# A nanobody against a DUF2493 domain-containing protein

The target is a DUF2493 domain-containing protein from Pseudomonadota, and the sequence used may be only one domain of it. The nanobody's site was a largely helical surface edged by loops and strands. All structures and binding effects here were computed, not measured, and may be mistaken.

Target sequence: MQRRDDAPAPIAPLLPTEAQQRAARLAGGHVVIVTGGRDYQDRERVFAALDKAHARKRITLLVHGCCLDKKTGEMIGADRWAHEWAEARGVKPEPHPANWELWGKSAGPMRNSQMARAGAHGCIAFPGGSGTANMIRNAEHHNIPVWRPFG

Starting nanobody: QVQLQESGGGLVQPGGSLRLSCAASGFISINPIMGWFRQAPGKEREFVAASDSTGTVTNYADSVKGRFTISTDNAKNTVYLQMNSLNSGDTAVYYCAAKETIFLPRGGVKQILYWGQGTQVTVSS

The predicted pose of the binder on its target:
């Protein structure tokens, strides 16, 4: 409000557009989404698949849905194993918990849409149910290649 | 600072239509989830509709399915609620809500829920 008449108006800080944010994210490294069942228990298979992918092209950001057990609040399933892998290998994890209390039954699909739209170079999908299928559809819709190492 | 501004409320006859708008600013997340809630006199605030930023994934309360449509304008960070076939049960203050997700530098997330000030919708003959 207190600017001199002869000075150009200061440009209000422009938030980066979604496209600019996605471009910066993808240019910053190799971003991989992991999805799989909340009941997927094979930690060794998750580690093996991620090690193989990481060896082929070093993963710099490991993205997952942060599936939580309702009773304990602990991370479970393929998301838990992917998160543990990221920590063990010095890869930055990026968990995306869904807000079921706020958005209801669509919170998971909304979170999955956010993950895909944020941008990723690839998606590794472990066996799972309808939530996993939804994440795969979102990845494919956004032209993110999907690898299913175990079907 | 995230700010939400609703508009489009008013007085309408039963069977009529209104379109609510919620303009959002100050988001630092890539694609926030936005939605609508309403609160009638003497009642708790209730969920109405929500959408991801693309409009691809939506959810509606059973009481409004088929009558209300949520949509988005990605370029303007604006969410809309088209309300058709309005009845007296739809009379309420309608609030826009948005969830901002901030990814922390060392991993993890911080989630912040923002509310607008509300816009009154009154369905009356």
């Amino acid at each position: 409000m207190q600017r001199r008449d002869d000075a150009p108006a200061p440009i209000a800080p422009l938030l980066p557009t979604e496209a600019q944010q996605r471009a910066a994210r993808l240019a910053g490294g190799h971003v991989v989404i992991v999805t799989g069942g909340r009941d997927y228990q094979d930690r060794e298979r998750v580690f093996a698949a991620l090690d193989k992918a990481h060896a082929r092209k070093r993963i710099t950001l490991l993205v997952h849905g942060c599936c939580l057990d309702k009773k304990t609040g602990e991370m479970i399933g393929a998301d838990r194993w992917a998160h543990e892998w990221a920590e063990a290998r010095g890869v930055k994890p990026e968990p995306h918990p869904a807000n079921w209390e706020l958005w209801g039954k669509s919170a998971g699909p909304m979170r999955n849409s956010q993950m895909a739209r944020a941008g990723a170079h690839g998606c590794i999908a472990f066996p799972g149910g309808s939530g996993t299928a939804n994440m795969i559809r979102n990845a494919e819709h956004h032209n993110i290649p999907v690898w299913r190492p175990f079907g | 600072q995230v700010q939400l501004q609703e508009s489009g409320g008013g007085l309408v006859q039963p069977g009529g239509s209104l379109r609510l708008s919620c303009a959002a600013s100050g988001f630092i997340s890539i694609n926030p989830i936005m939605g609508w809630f309403r609160q009638a006199p003497g009642k708790e605030r209730e969920f109405v509709a929500a959408s991801d930023s693309t409009g691809t994934v939506t959810n509606y309360a059973d009481s409004v399915k088929g009558r209300f449509t949520i949509s988005t304008d990605n370029a303007k960070n604006t969410v809309y609620l088209q309300m058709n076939s309005l009845n007296s049960g739809d009379t309420a203050v309608y609030y826009c809500a948005a969830k901002e997700t901030i990814f922390l530098p060392r991993g993890g997330v911080k989630q912040i829920l923002y509310w607008g000030q509300g816009t009154q919708v009154t369905v009356s003959s």

Numbering runs sequentially along each chain, not by an antibody scheme. At the start, the binder's Ile33, Phe37, Phe47, Ala50 and Lys99 surrounded the target's Trp103, while CDR1 and CDR2 reached the target's Met110, Gln114 and Arg117. Each mutant was made from the baseline, the best design so far, and mutations always refer to the binder.

## The target's Trp103 and its surroundings

S29G/G35D changed two CDR1 residues: Ser29 grazed the target's Gln21, and Gly35 its Trp103. The mutant was far less likely to bind, by the model. No reliable pose emerged. Aspartate may have crowded the tryptophan with an unpaired charge, though the new glycine could also have loosened the loop.

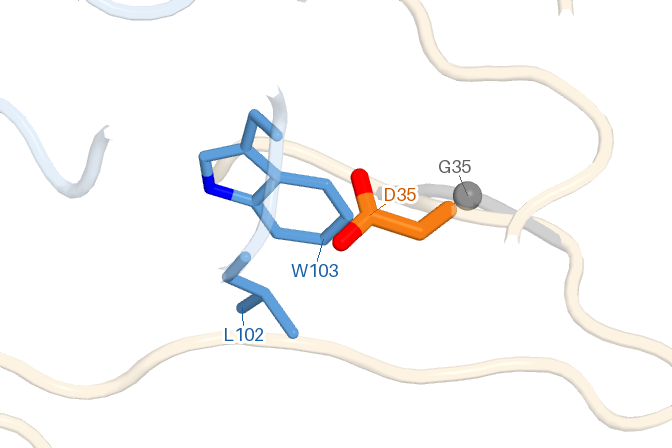
G35D overlaid on the baseline's pose near the target's Leu102 and Trp103, with the old side chain gray, the new one orange and target residues blue. These views use one predicted model apiece and draw its polar contacts as dashes; the text counts only contacts that most of the models share.

In S53E/F103Y, the binder gave up Ser53, hydrogen-bonded to the target's Arg117, and Phe103, packed against the target's His96. The predicted effect was negative. The complex could not be modelled with confidence, so neither mutation could be singled out.

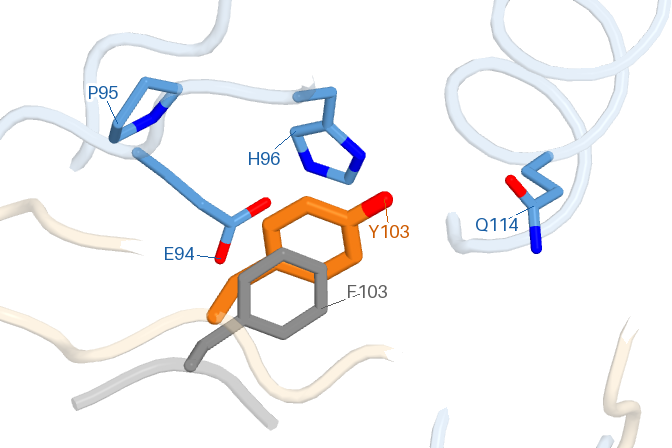
F103Y overlaid on the baseline's pose near the target's Glu94, Pro95, His96 and Gln114.

N31L/K99E replaced Asn31, which lay against the target's Gln114 and Arg117, and Lys99, which rested on its Trp103. Computed binding rose sharply, and this became the baseline. Leu31 kept a backbone hydrogen bond to the target's Gln114 and the packing on Arg117. Glu99 still packed on the tryptophan and now hydrogen-bonded to it and to the target's Asn99. Unlike lysine, glutamate can accept a bond from the indole NH, a plausible source of the gain, although leucine may have contributed.

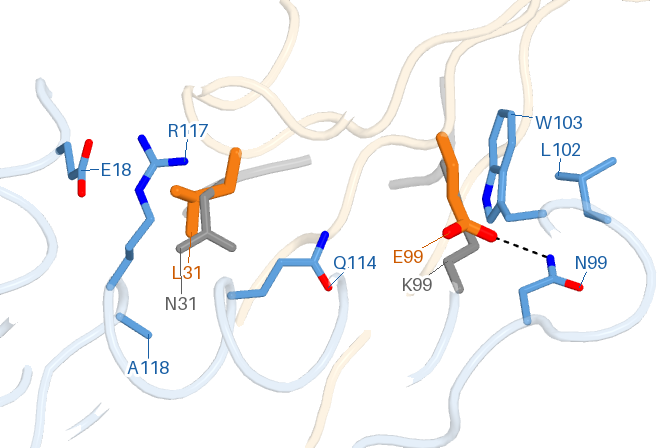
N31L/K99E among the target's Asn99, Trp103, Gln114 and Arg117.

F27Y/I33A altered Phe27, which sat on the target's Leu15, and Ile33, which spanned its Trp103, Met110 and Gln114. The pair underperformed in silico. Tyr27 only brushed the leucine, and Ala33 reached only the tryptophan, so lost hydrophobic packing was the likely cost.

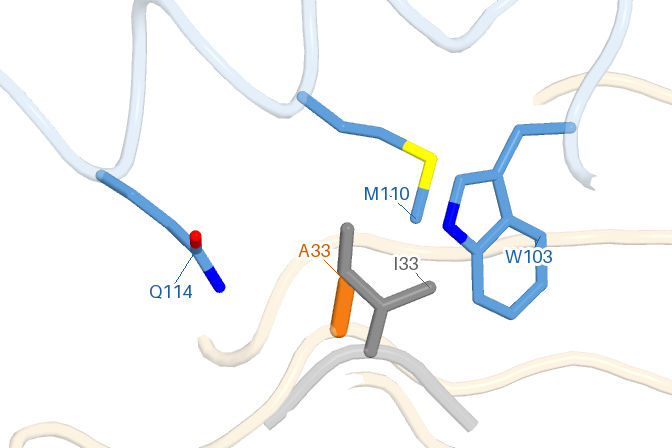
I33A beside the target's Trp103, Met110 and Gln114.

T58I/E99L exchanged Thr58, whose backbone bonded to the target's Ser106, and Glu99, the partner of its Asn99 and Trp103. This mutant was predicted to bind more weakly. Ile58 lost the backbone bond, while Leu99 packed on the target's Asn99, Leu102 and Trp103 without hydrogen bonding. Nonpolar contact apparently did not make up for the polar bonds lost at the two positions.

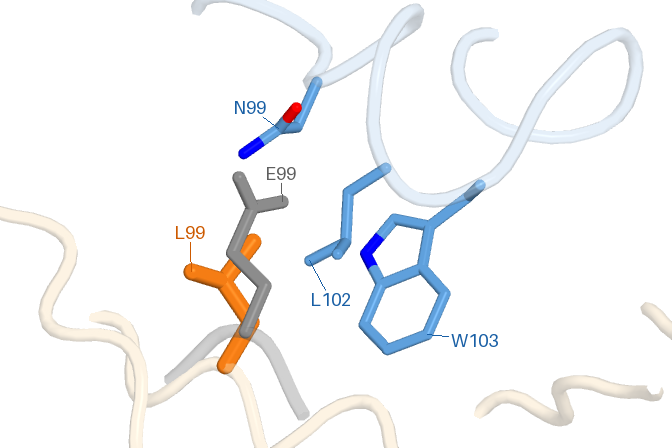
E99L against the target's Asn99, Leu102 and Trp103.

## The polar rim and the face around Trp103

S53R/R106K took away the serine bonded to the target's Arg117 and a CDR3 arginine that skimmed its Lys92. Computed binding stayed about level. Arg53 formed a salt bridge with the target's Glu18 instead, and Lys106 found no lasting partner. One polar contact seemed to have been traded for another of similar worth.

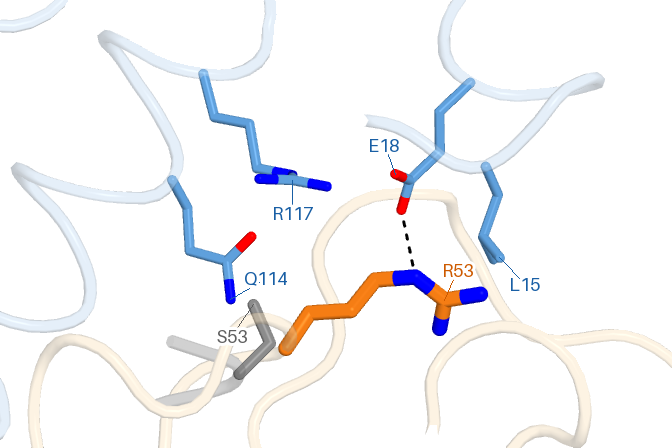
S53R near the target's Glu18, Gln114 and Arg117.

I28N/N59D changed Ile28, in light contact with the target's Leu15, and Asn59, which bonded to the backbone of its Trp103 and lay against Lys105 and Ser106. The predicted effect was neutral. Asn28 stayed peripheral. Asp59 gained a salt bridge to the target's Lys105 and hydrogen bonds to Ser106, but lost the tryptophan backbone bond. That loss, or the cost of stripping water from a charge, may have cancelled the benefit.

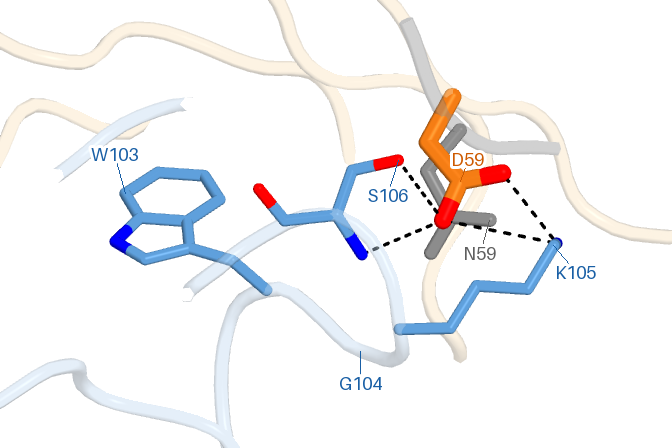
N59D beside the target's Trp103, Gly104, Lys105 and Ser106.

G35R/R106A acted on the glycine next to the target's Trp103 and the arginine at the fringe of its Lys92. Computed binding fell steeply. No dependable pose remained. A long, charged side chain probably found no room by the tryptophan, though the alanine's share was unknown.

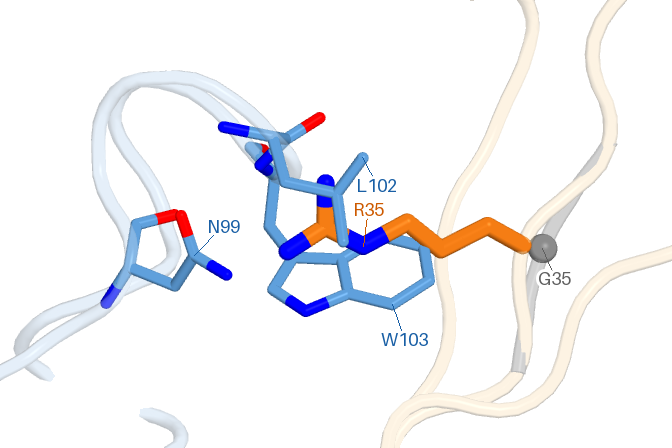
G35R overlaid on the baseline's pose near the target's Asn99, Leu102 and Trp103.

T54Q/F103D replaced Thr54, lying on the target's Arg117, and Phe103, lying on its His96 and Ala118. The mutant matched the baseline in silico. Gln54 kept the packing, whereas Asp103 lost it and sat near the like-charged Glu94 of the target. New contacts elsewhere, including a hydrogen bond from the binder's Thr56 to the target's Ser113, may have compensated.

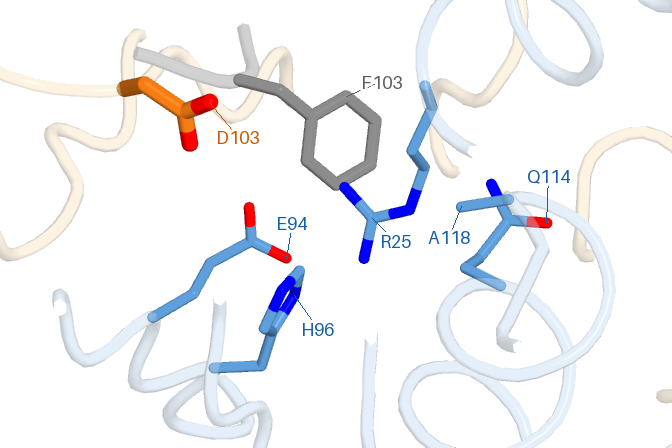
F103D near the target's Arg25, Glu94, His96 and Ala118.

G35S/F103Y added hydroxyl-bearing side chains in place of Gly35, by the target's Trp103, and Phe103, on its His96 and Ala118. The predicted effect was strongly negative. The model settled on no convincing pose. Every side chain tried at binder position 35 had accompanied a large predicted loss, suggesting a need for glycine. However, both mutants carrying F103Y had also lost their pose, so the blame here was unresolved.

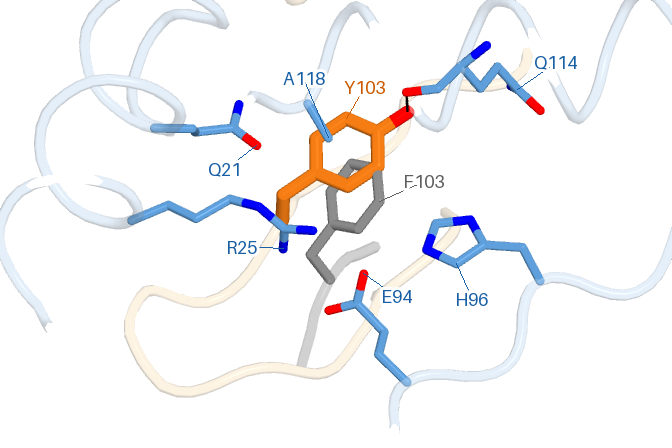
F103Y near the target's Arg25, Glu94, His96 and Ala118.

## The helical face by Met110 and the flanking loops

P32Y/V57I changed Pro32, which had no stable target contact, and Val57, packed on the target's Pro109 and Met110. The pair was predicted to bind much more tightly and was carried forward as the baseline. Tyr32 just reached the target's Gln114, and Ile57 covered the same patch as valine. Elsewhere, the binder's Ile30 gained a backbone bond to the target's Arg117, and Phe103 met the target's Arg25. Isoleucine may have filled the nonpolar patch better, or removing proline may have let CDR1 settle.

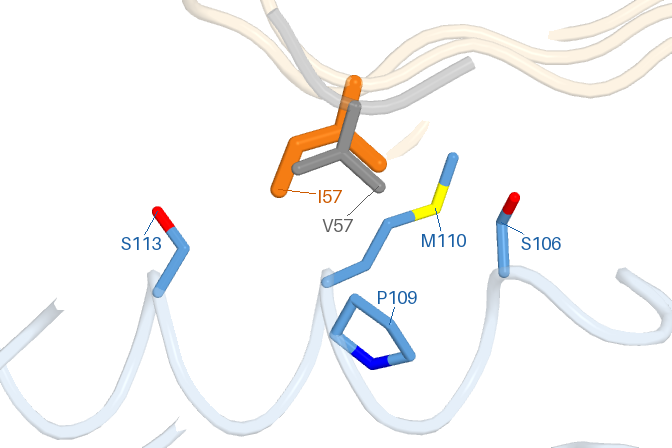
V57I against the target's Ser106, Pro109, Met110 and Ser113.

F27Y/G107A involved two glancing contacts, Phe27 with the target's Leu15 and Gly107 with its Leu61 and Lys92. By the model, this mutant was much less likely to bind. Tyr27 packed on the leucine, Ala107 lost touch with the target, and the binder's Phe103 left the target's Arg25, although CDR3 gained a backbone bond to Lys92. These shifts hardly explained so large a drop. The loop may have needed glycine's flexibility, but F27Y had also appeared in an earlier predicted loss.

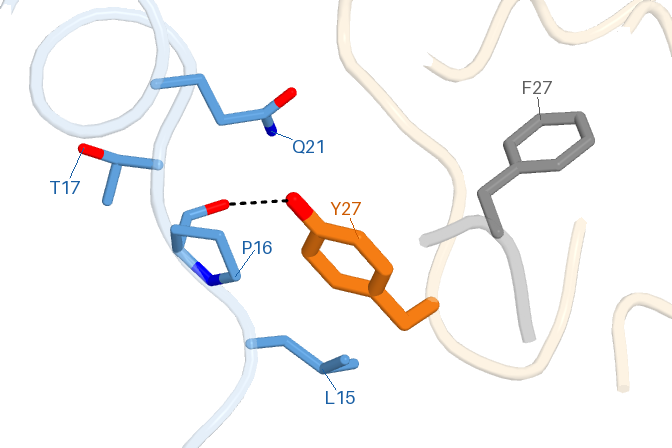
F27Y near the target's Leu15, Pro16, Thr17 and Gln21.

I28Q/Y32T replaced Ile28, which brushed the target's Leu15 and Gln21, and Tyr32, which brushed its Gln114. Computed binding hardly moved. Gln28 made no persistent contact and Thr32 packed on the target's Gln114, while contacts with its Arg117 and Arg25 were lost elsewhere. The tyrosine ring thus appeared dispensable, pointing to Ile57 or the removal of proline as the source of the earlier gain.

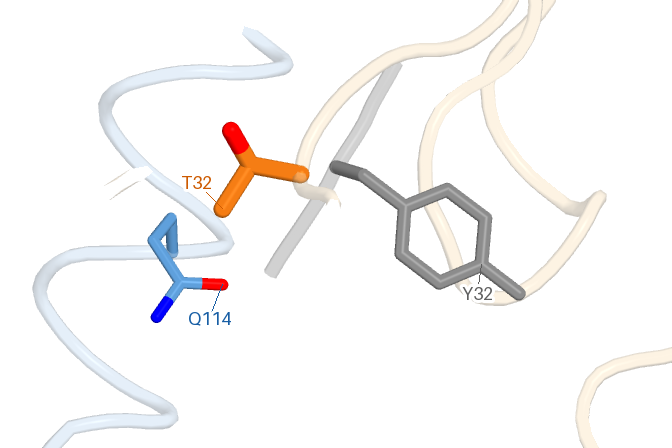
Y32T beside the target's Gln114.

I30S/F103M altered Ile30, which packed on the target's Glu18 and made a backbone bond to Arg117, and Phe103, then against the target's Arg25, Glu94 and Ala118. It outperformed the baseline in silico and replaced it. Ser30 kept its predecessor's contacts and added a hydrogen bond to the target's Glu18, while Met103 lay on the target's His96 and Ala118. A hydroxyl suits a carboxylate, and flexible methionine can follow an uneven surface, so either could have helped.

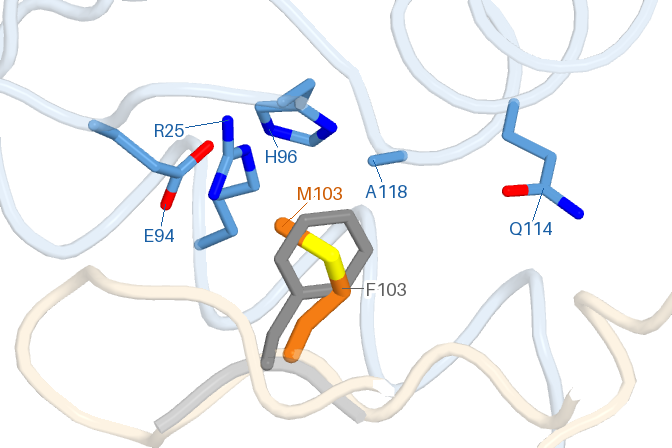
F103M among the target's Arg25, Glu94, His96 and Ala118.

I28H/T101S changed Ile28, now packed on the target's Leu15, and Thr101, hydrogen-bonded to its Gln114. Predicted binding was essentially unchanged. His28 made only light contacts, and Ser101 kept the bond, suggesting that the hydroxyl mattered more than threonine's methyl group.

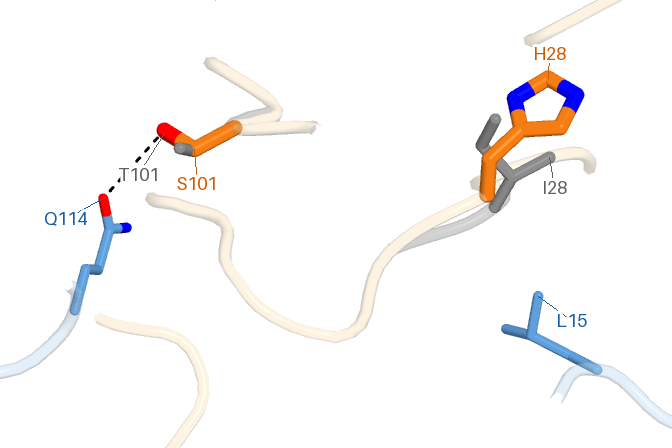
I28H/T101S with the target's Leu15 and Gln114.

I33V/M103K shortened Ile33, on the target's Trp103 and Met110, and put a charge in place of Met103, on its His96 and Ala118. Computed binding went down. Val33 kept both partners, but Lys103 abandoned its patch and only grazed the target's Arg25. Lost packing and a nearby like charge were plausible causes, as was valine's smaller volume.

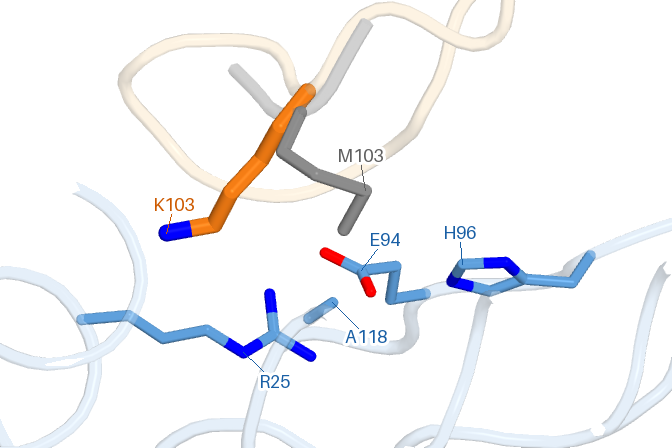
M103K near the target's Arg25, Glu94, His96 and Ala118.

## The whole interface

The best design carried I30S/N31L/P32Y/V57I/K99E/F103M. It was predicted to bind far more tightly than the starting nanobody, with a confidently modelled interface.

Final sequence: QVQLQESGGGLVQPGGSLRLSCAASGFISSLYIMGWFRQAPGKEREFVAASDSTGTITNYADSVKGRFTISTDNAKNTVYLQMNSLNSGDTAVYYCAAEETIMLPRGGVKQILYWGQGTQVTVSS

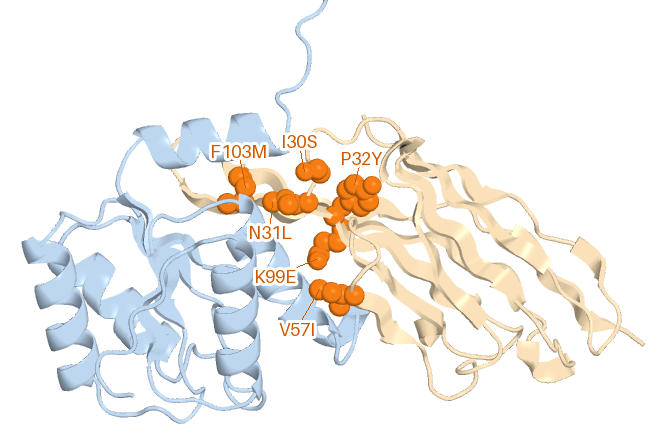
The final complex, with the target pale blue, the binder pale orange and side chains that differ from the start as orange spheres.

Because mutations came in pairs, preferences at single positions remain inferences. The predictions favored enclosing the target's Trp103 with the binder's Ile33, Phe37, Phe47 and Ala50, with Glu99 accepting a hydrogen bond and Gly35 leaving room. They also favored isoleucine at binder position 57 over the target's Pro109 and Met110, and methionine at 103 over its His96 and Ala118. Along the polar edge, the best design used Leu31 against the target's Gln114 and Arg117, and small hydroxyl residues at 30, 53 and 101 to bond with its Glu18, Arg117 and Gln114, respectively.

Binder position 28 tolerated varied side chains, and new salt bridges from 53 or 59 brought no net predicted gain. The predictions argued against any side chain at 35, a smaller one at 33, leucine at 99, and tyrosine or lysine at 103. F27Y, T58I and G107A also appeared only in mutants with weaker computed binding.